Designing a minibinder against bacterial 4-carboxymuconolactone decarboxylase

Target sequence: MENIRKKYEELLGFVPENIEKRLKLAALSDETDAIEIIEKYREKLIYNNPLDKKTQQLVHFALLIGGMHKEPAKLHAKGALKAGATVKELFGVCETAAITGGMPAFSLAVDCVFEAMEKSV

Starting binder sequence: SNEFTEFLKLVAEFLERWFDPNGDNSEDVREFRRLAKKFEKDEGDEEERREIFKEARKLMRELDQQ

Predicted structure:
């Protein structure tokens, strides 16, 4: 399970709280092999993907904004910045969100980008 | 940083185009532009820059509540 934490640190720069909760639940339930299988499958989708790391993060951000899932969207906005995304590229996602989800989606996306930049100030 | 200022300007321009550029909705656009100019001054006051950042986020959250 420590290798799973390392992979999230490399991808996001930290281990999200929901991942720590999943790892704890798996350990308490004697299901660590199940979570390792799921995480290996997830790793394959990320690293054996024709989209580069920056593009994957931007797509994740956009999809999660489409679902109005603020906290996971913020994580992927931060991951996009770490992968080299510009603020212009992140704003492009905000504009796209406005097309599909209107002002509420745009506002949520913009707030996520603000939060993702907070530690960069 | 210049990226935060650029992002604020992009938000203001989008809101201006999304809402009629008449006076009725211009307060939010004007406020985002004011924050961008204040942040751009580069006075080196980190606490003032953090307050501008918090104010920008507050404006977006208030706009989202409509």
């Amino acid at each position: 399970m420590e290798n799973i934490r390392k992979k999230y640190e490399e991808l996001l720069g930290f281990v999200p709280e929901n991942i720590e909760k999943r790892l704890k639940l798996a350990a308490l339930s004697d299901e660590t092999d199940a979570i390792e299988i799921i995480e290996k499958y997830r790793e394959k989708l990320i690293y054996n993907n024709p989209l580069d790391k920056k593009t994957q993060q931007l797509v994740h951000f956009a999809l999660l904004i489409g679902g109005m899932h603020k906290e996971p969207a913020k994580l992927h906005a931060k991951g996009a910045l770490k992968a080299g995304a510009t603020v212009k590229e992140l704003f492009g996602v905000c504009e796209t969100a406005a097309i599909t989800g209107g002002m509420p989606a745009f506002s949520l996306a913009v707030d996520c980008v603000f939060e993702a930049m907070e530690k960069s100030v | 940083s210049n990226e935060f200022t650029e992002f604020l300007k992009l938000v203001a321009e989008f809101l201006e185009r999304w809402f009629d550029p008449n006076g009725d909705n211009s307060e939010d656009v004007r406020e985002f532009r004011r924050l961008a100019k204040k942040f751009e001054k580069d006075e080196g006051d980190e606490e003032e820059r953090r307050e501008i950042f918090k104010e920008a986020r507050k404006l977006m959250r208030e706009l989202d509540q409509q």

The site on this decarboxylase was mostly helical. It included the hydrophobic target residues Val87, Phe91, Met103, Phe106, Leu108, Val110, Phe114 and Met117, along with the charged Lys88, Asp111, Glu115 and Glu118. The binder was a 66-residue chain with three helices. All structures here, and all verdicts on whether a mutation helped binding, came from computation rather than measurement.

1. R50L and R57K, both in the binder's third helix, were predicted to be neutral together. One removed a positive charge and the other kept one on a different side chain. The binder could not be placed reliably on the target before or after, so there were no contacts to interpret. The starting sequence remained the working design.

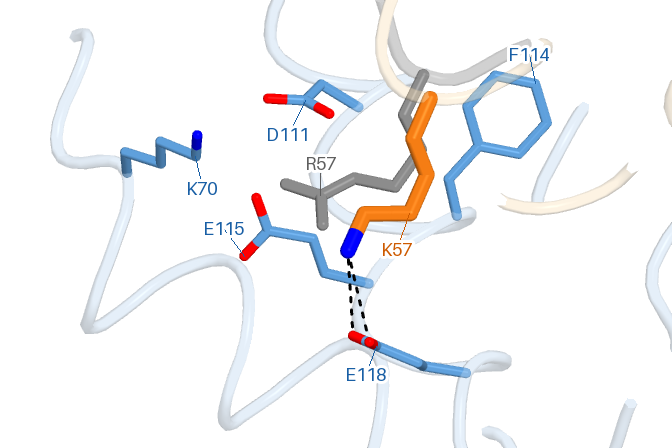
The binder's R57K mutation near target Asp111, Phe114, Glu115 and Glu118, with the old side chain in gray, the new one in orange and target residues in blue. Dashes in these pictures mark polar contacts in a single prediction; the text goes by what most predictions agree on, which may be fewer bonds.

2. F7H with L10V underperformed in silico and was dropped. In the first helix, a phenyl ring became a more polar imidazole and a leucine became a shorter, branched valine. Neither design had a dependable binding mode, so lost hydrophobic surface is only a possible explanation.

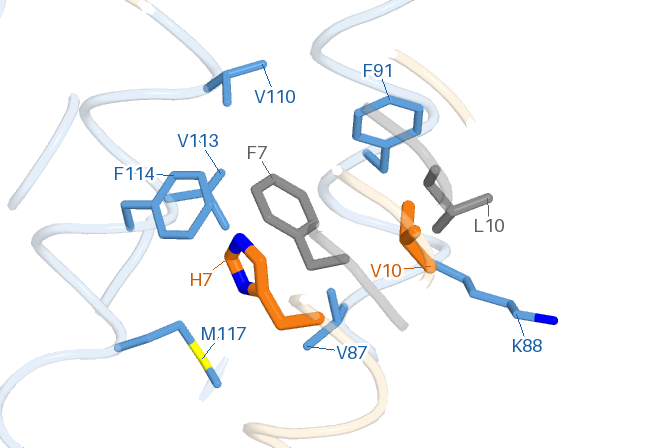
F7H and L10V with target residues including Val87, Lys88, Phe91 and Phe114.

3. D64S, near the end of the third helix, was predicted to be beneficial. The binder now took up a well-defined position, with Ser64 against target Ser107 and Leu108. A small, uncharged side chain plausibly suited that spot better than a carboxylate, which is costly to bury beside a leucine. D64S entered the working design.

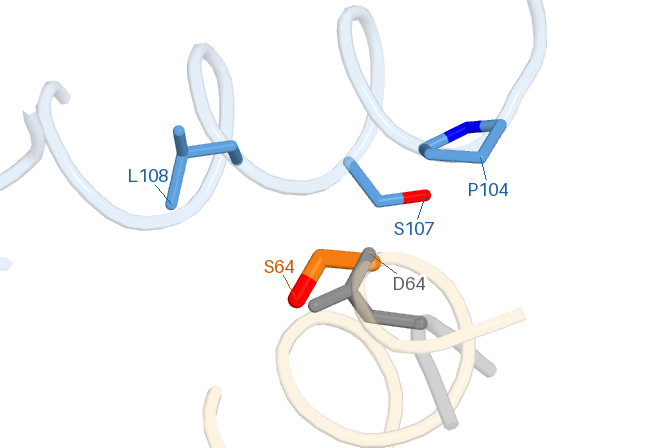
D64S beside target Pro104, Ser107 and Leu108.

4. The first-helix pair L15F and F19V underperformed the working design in silico. Binder Leu15 had rested on target Met103, which Phe19 only grazed, and the variant no longer docked convincingly. Adding bulk at one position while removing it a turn away may have disturbed the packing, though neither mutation was tested alone. Both were discarded.

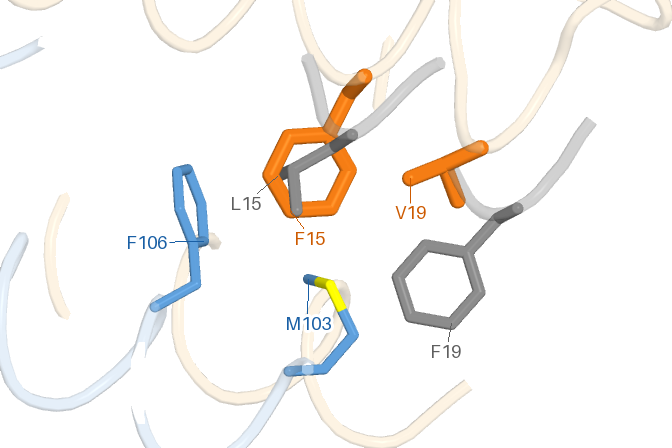
L15F and F19V with target Met103 and Phe106.

5. S1T at the N-terminus and L63F in the third helix were together predicted to be deleterious, and were not kept. Binder residue 1 still just brushed target Ser120, and Phe63 met target Met103 as the leucine had. Elsewhere, binder Val11 lost target Phe106, and binder Trp18 lost target Gly102 and Met103. The larger ring may have displaced its neighbours, but its effect was not separated from that of S1T.

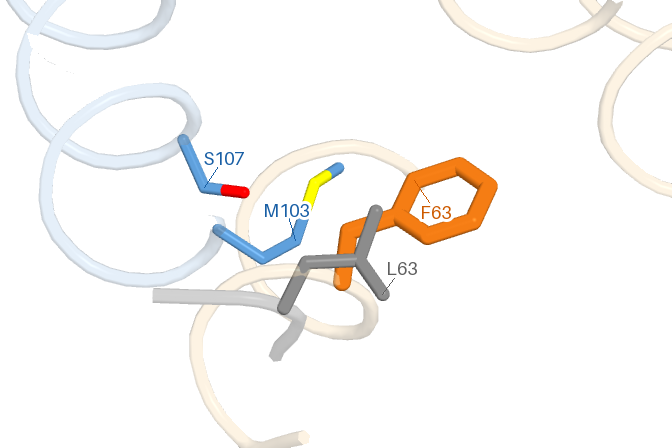
L63F next to target Met103 and Ser107.

6. F7D with L10V underperformed by a wide margin in silico and was rejected. Binder Phe7 had nestled among target Val87, Phe91, Val110, Val113, Phe114 and Met117, while binder Leu10 lay against target Lys88 and Phe91. The variant had no reliable placement. A charged aspartate would be a poor match for such a hydrophobic pocket, which agrees with the histidine result in trial 2, although L10V was present both times.

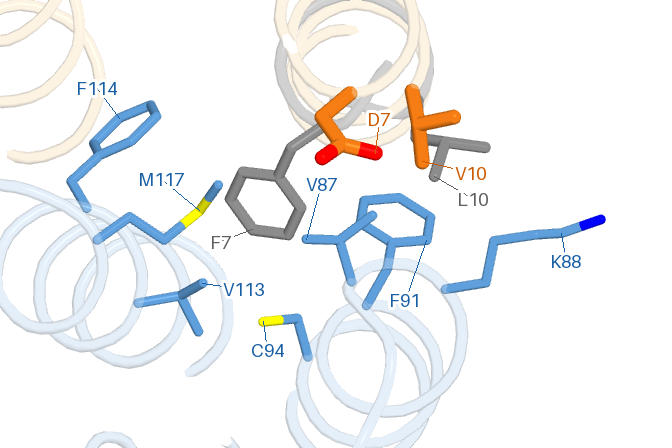
F7D and L10V, with the variant superimposed on the earlier design's pose, among target Val87, Phe91, Val113, Phe114 and Met117.

7. V11T, in the first helix, outperformed the working design in silico and was carried forward. Binder Val11 had touched target Phe91, Phe106 and Val110, whereas Thr11 kept only the last two, and binder Glu3 came away from target Val87. Threonine has nearly the shape of valine, with a hydroxyl replacing one methyl. It made no new hydrogen bond to the target, and the contacts did not explain the gain.

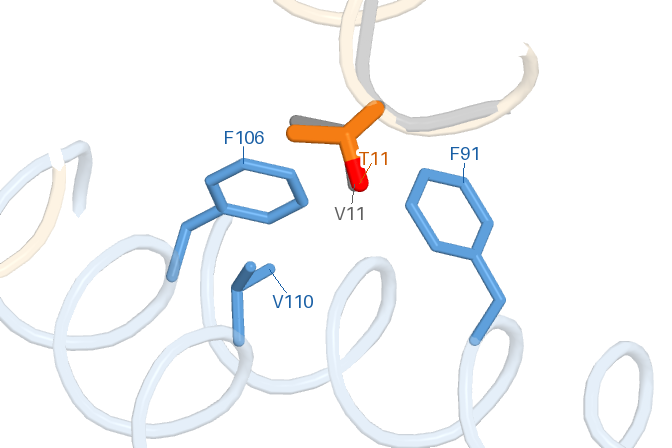
V11T with target Phe91, Phe106 and Val110.

8. N22S and N25Y, in the loop after the first helix, were predicted to be strongly deleterious. Neither asparagine had held a steady contact with the target. Tyr25 reached target Met103 and binder Glu3 regained target Val87, but binder Thr11, Trp18 and Ser64 lost target Val110, Gly102 and Leu108, respectively. Asparagine often supports tight turns, so a reshaped loop may have shifted the interface. The pair was dropped.

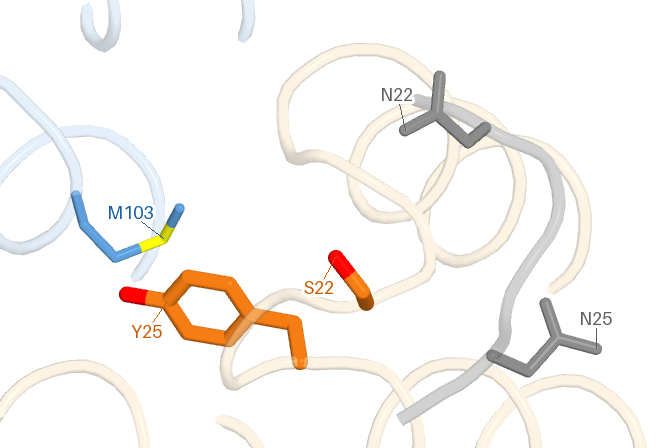
N25Y and N22S near target Met103, with the old binder overlaid on the new pose.

9. M60I, in the third helix, fell far short of the working design in silico. Binder Met60 had lain across target Ser107, Val110 and Phe114, and isoleucine kept these and added Asp111. Despite other added contacts, binder Glu6 lost its salt bridge to target Lys88 and binder Thr11 lost target Val110. A stiff, beta-branched side chain probably fitted less well than flexible methionine, which was retained.

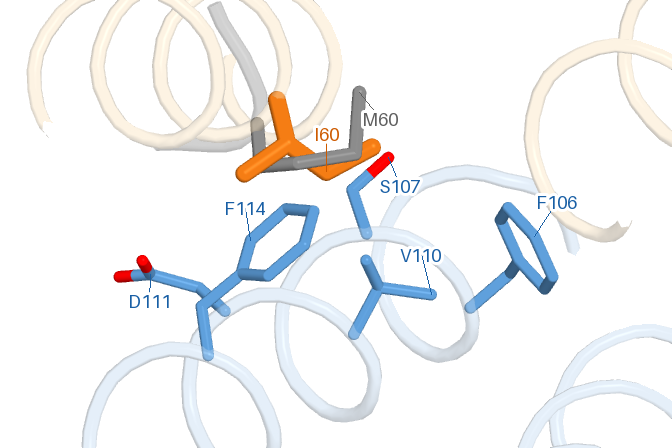
M60I with target Ser107, Val110, Asp111 and Phe114.

10. A large predicted loss followed F53S, also in the third helix. Binder Phe53 had covered target Phe114, Glu118 and Val121, whereas serine only skimmed the first two. Binder Phe4 and Phe39 also lost target Val121. Removing the ring apparently loosened a hydrophobic cluster, and a new salt bridge from binder Arg57 to target Glu118 did not compensate. The working design was unchanged.

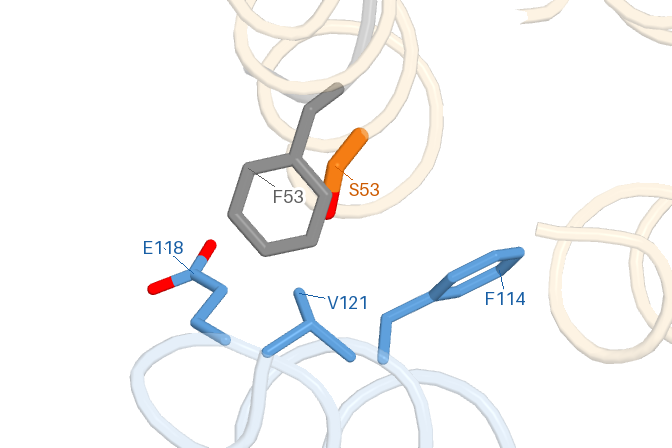
F53S facing target Phe114, Glu118 and Val121.

11. A56T combined with M60I underperformed heavily in silico and was set aside. Binder Ala56 and Met60, a turn apart in the third helix, had both touched target Phe114, and the variant could not be docked with confidence. Since M60I had been very costly alone, this trial said little about A56T itself.

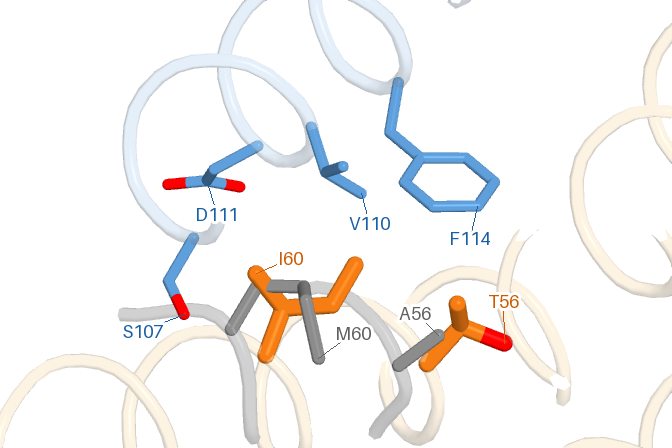
M60I and A56T with target Ser107, Val110, Asp111 and Phe114.

12. V29I and F53W were jointly predicted to be beneficial. Binder residue 29, in the second helix, had no lasting target contact in either form. Trp53 kept the packing against target Phe114, Glu118 and Val121 and added a hydrogen bond to the Phe114 backbone. Binder Ser1 gained packing and a hydrogen bond with target Ser120, and binder Leu15 reached target Phe106, while binder Trp18 left target Gly102 and Met103. The indole, a larger ring with an NH donor, was the likelier cause, but Ile29 could have helped within the binder. Both joined the working design.

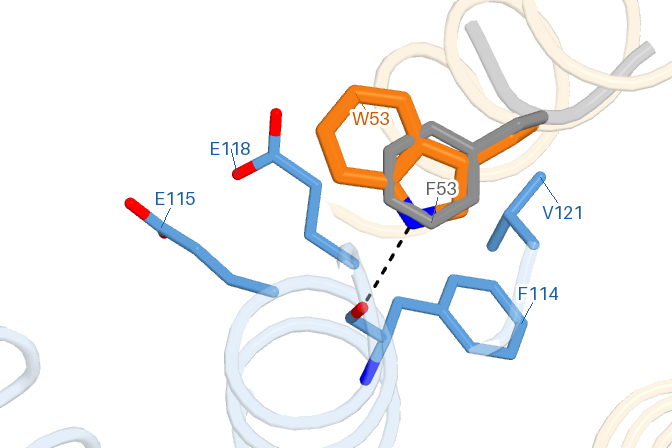
F53W with target Phe114, Glu115, Glu118 and Val121.

13. A56T on its own was predicted to be strongly deleterious. Threonine still touched target Phe114, but binder Ser1 no longer packed against target Ser120, and binder Phe19 lost target Gly102 and Phe106. The space beside Phe114 may have had room for little more than a methyl group, and threonine also favors helices less than alanine does. Ala56 stayed.

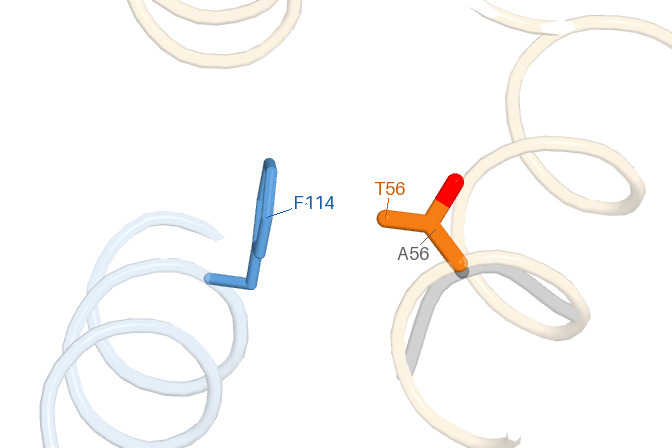
A56T against target Phe114.

14. Pairing N22S with A56T gave a variant that greatly underperformed in silico and was not adopted. Binder loop residue 22 still had no steady partner on the target, and Thr56 again met target Phe114. Binder Trp18 recovered target Gly102 and Met103, but binder Ser1 and Thr11 lost target Ser120 and Val110, respectively. Given trial 13, A56T could have accounted for the outcome by itself.

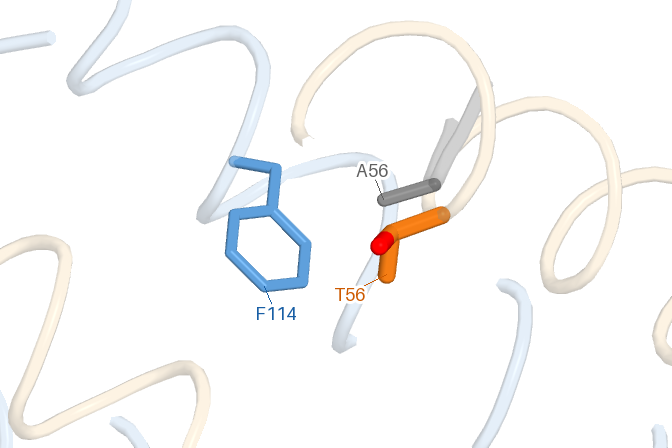
A56T and target Phe114 in the variant that also carried N22S.

15. M60I, tried now in the design containing Ile29 and Trp53, was again predicted to be highly deleterious. Methionine and isoleucine both touched target Ser107, Val110, Asp111 and Phe114, so the contacts offered no explanation. A penalty in two backgrounds suggested that side-chain shape mattered here beyond hydrophobicity. Met60 was kept.

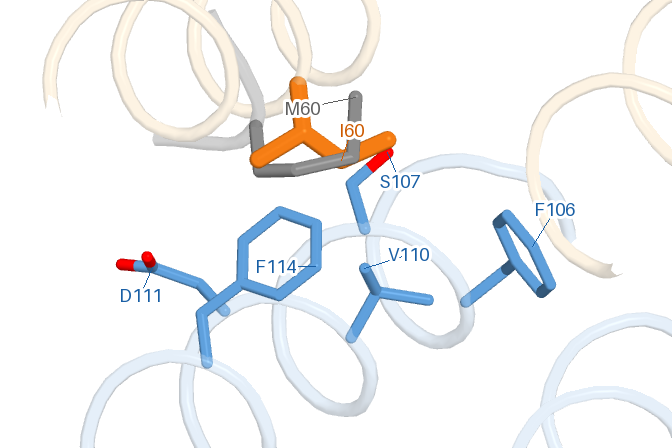
M60I among target Phe106, Ser107, Val110, Asp111 and Phe114.

16. S26T with A56T underperformed severely in silico and was discarded. Binder Ser26, in the loop, had made no stable target contact, while Ala56 had sat against target Phe114. The variant lacked a trustworthy binding mode. A56T was again the probable cause, though S26T may have contributed.

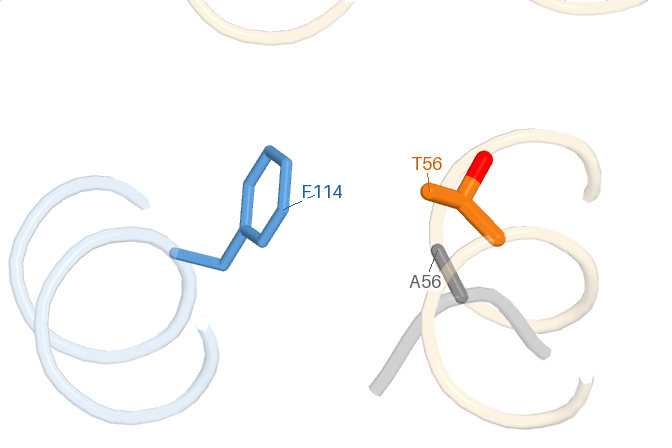
A56T beside target Phe114 in the variant that also carried S26T.

17. Q65R, at the end of the third helix, was predicted to be neutral. Neither glutamine nor arginine engaged the target consistently, which probably explains why the added charge mattered little. The working design kept Gln65.

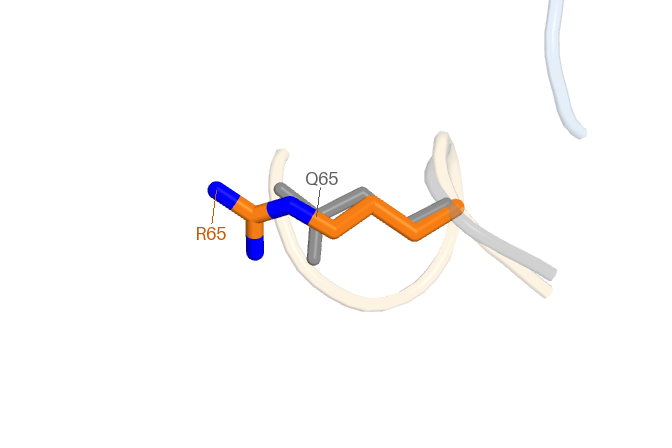
Q65R, with no target residue near enough to be drawn.

The best design carried V11T, V29I, F53W and D64S. It far outperformed the starting sequence in silico and had a confidently predicted interface.

Final binder sequence: SNEFTEFLKLTAEFLERWFDPNGDNSEDIREFRRLAKKFEKDEGDEEERREIWKEARKLMRELSQQ

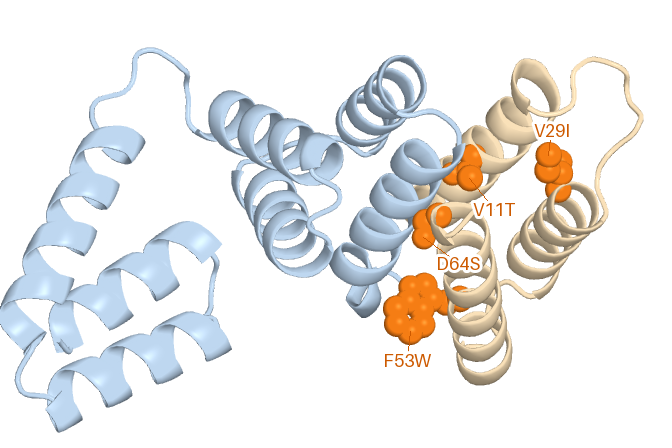
The whole final complex, with the target in pale blue, the binder in pale orange and the side chains that differ from the start as orange spheres.

Against this target, the predictions favored broad hydrophobic coverage, chiefly from the binder's first and third helices. On the first, Phe7 filled the pocket formed by target Val87, Phe91, Val110, Val113, Phe114 and Met117. Binder Leu10, Phe14, Leu15 and Phe19 extended the cover across target Phe91, Met103 and Phe106, and threonine was preferred to valine at position 11.

On the third helix, the predictions favored three different shapes around target Phe114: a large aromatic at 53, with tryptophan also offering a hydrogen bond, a small alanine at 56, and an unbranched methionine at 60. Position 64 did better with a neutral serine than with aspartate. Binder Arg57 formed salt bridges with target Asp111 and Glu115 in the final model, although their value was never isolated.

The changes the predictions most clearly disfavored were threonine at 56 and isoleucine at 60, both beta-branched, and loss of the ring at 53. Paired mutations also argued, less specifically, against polar or smaller residues at 7 and 10, redistributing bulk between 15 and 19, enlarging 63, and replacing the loop asparagines at 22 and 25.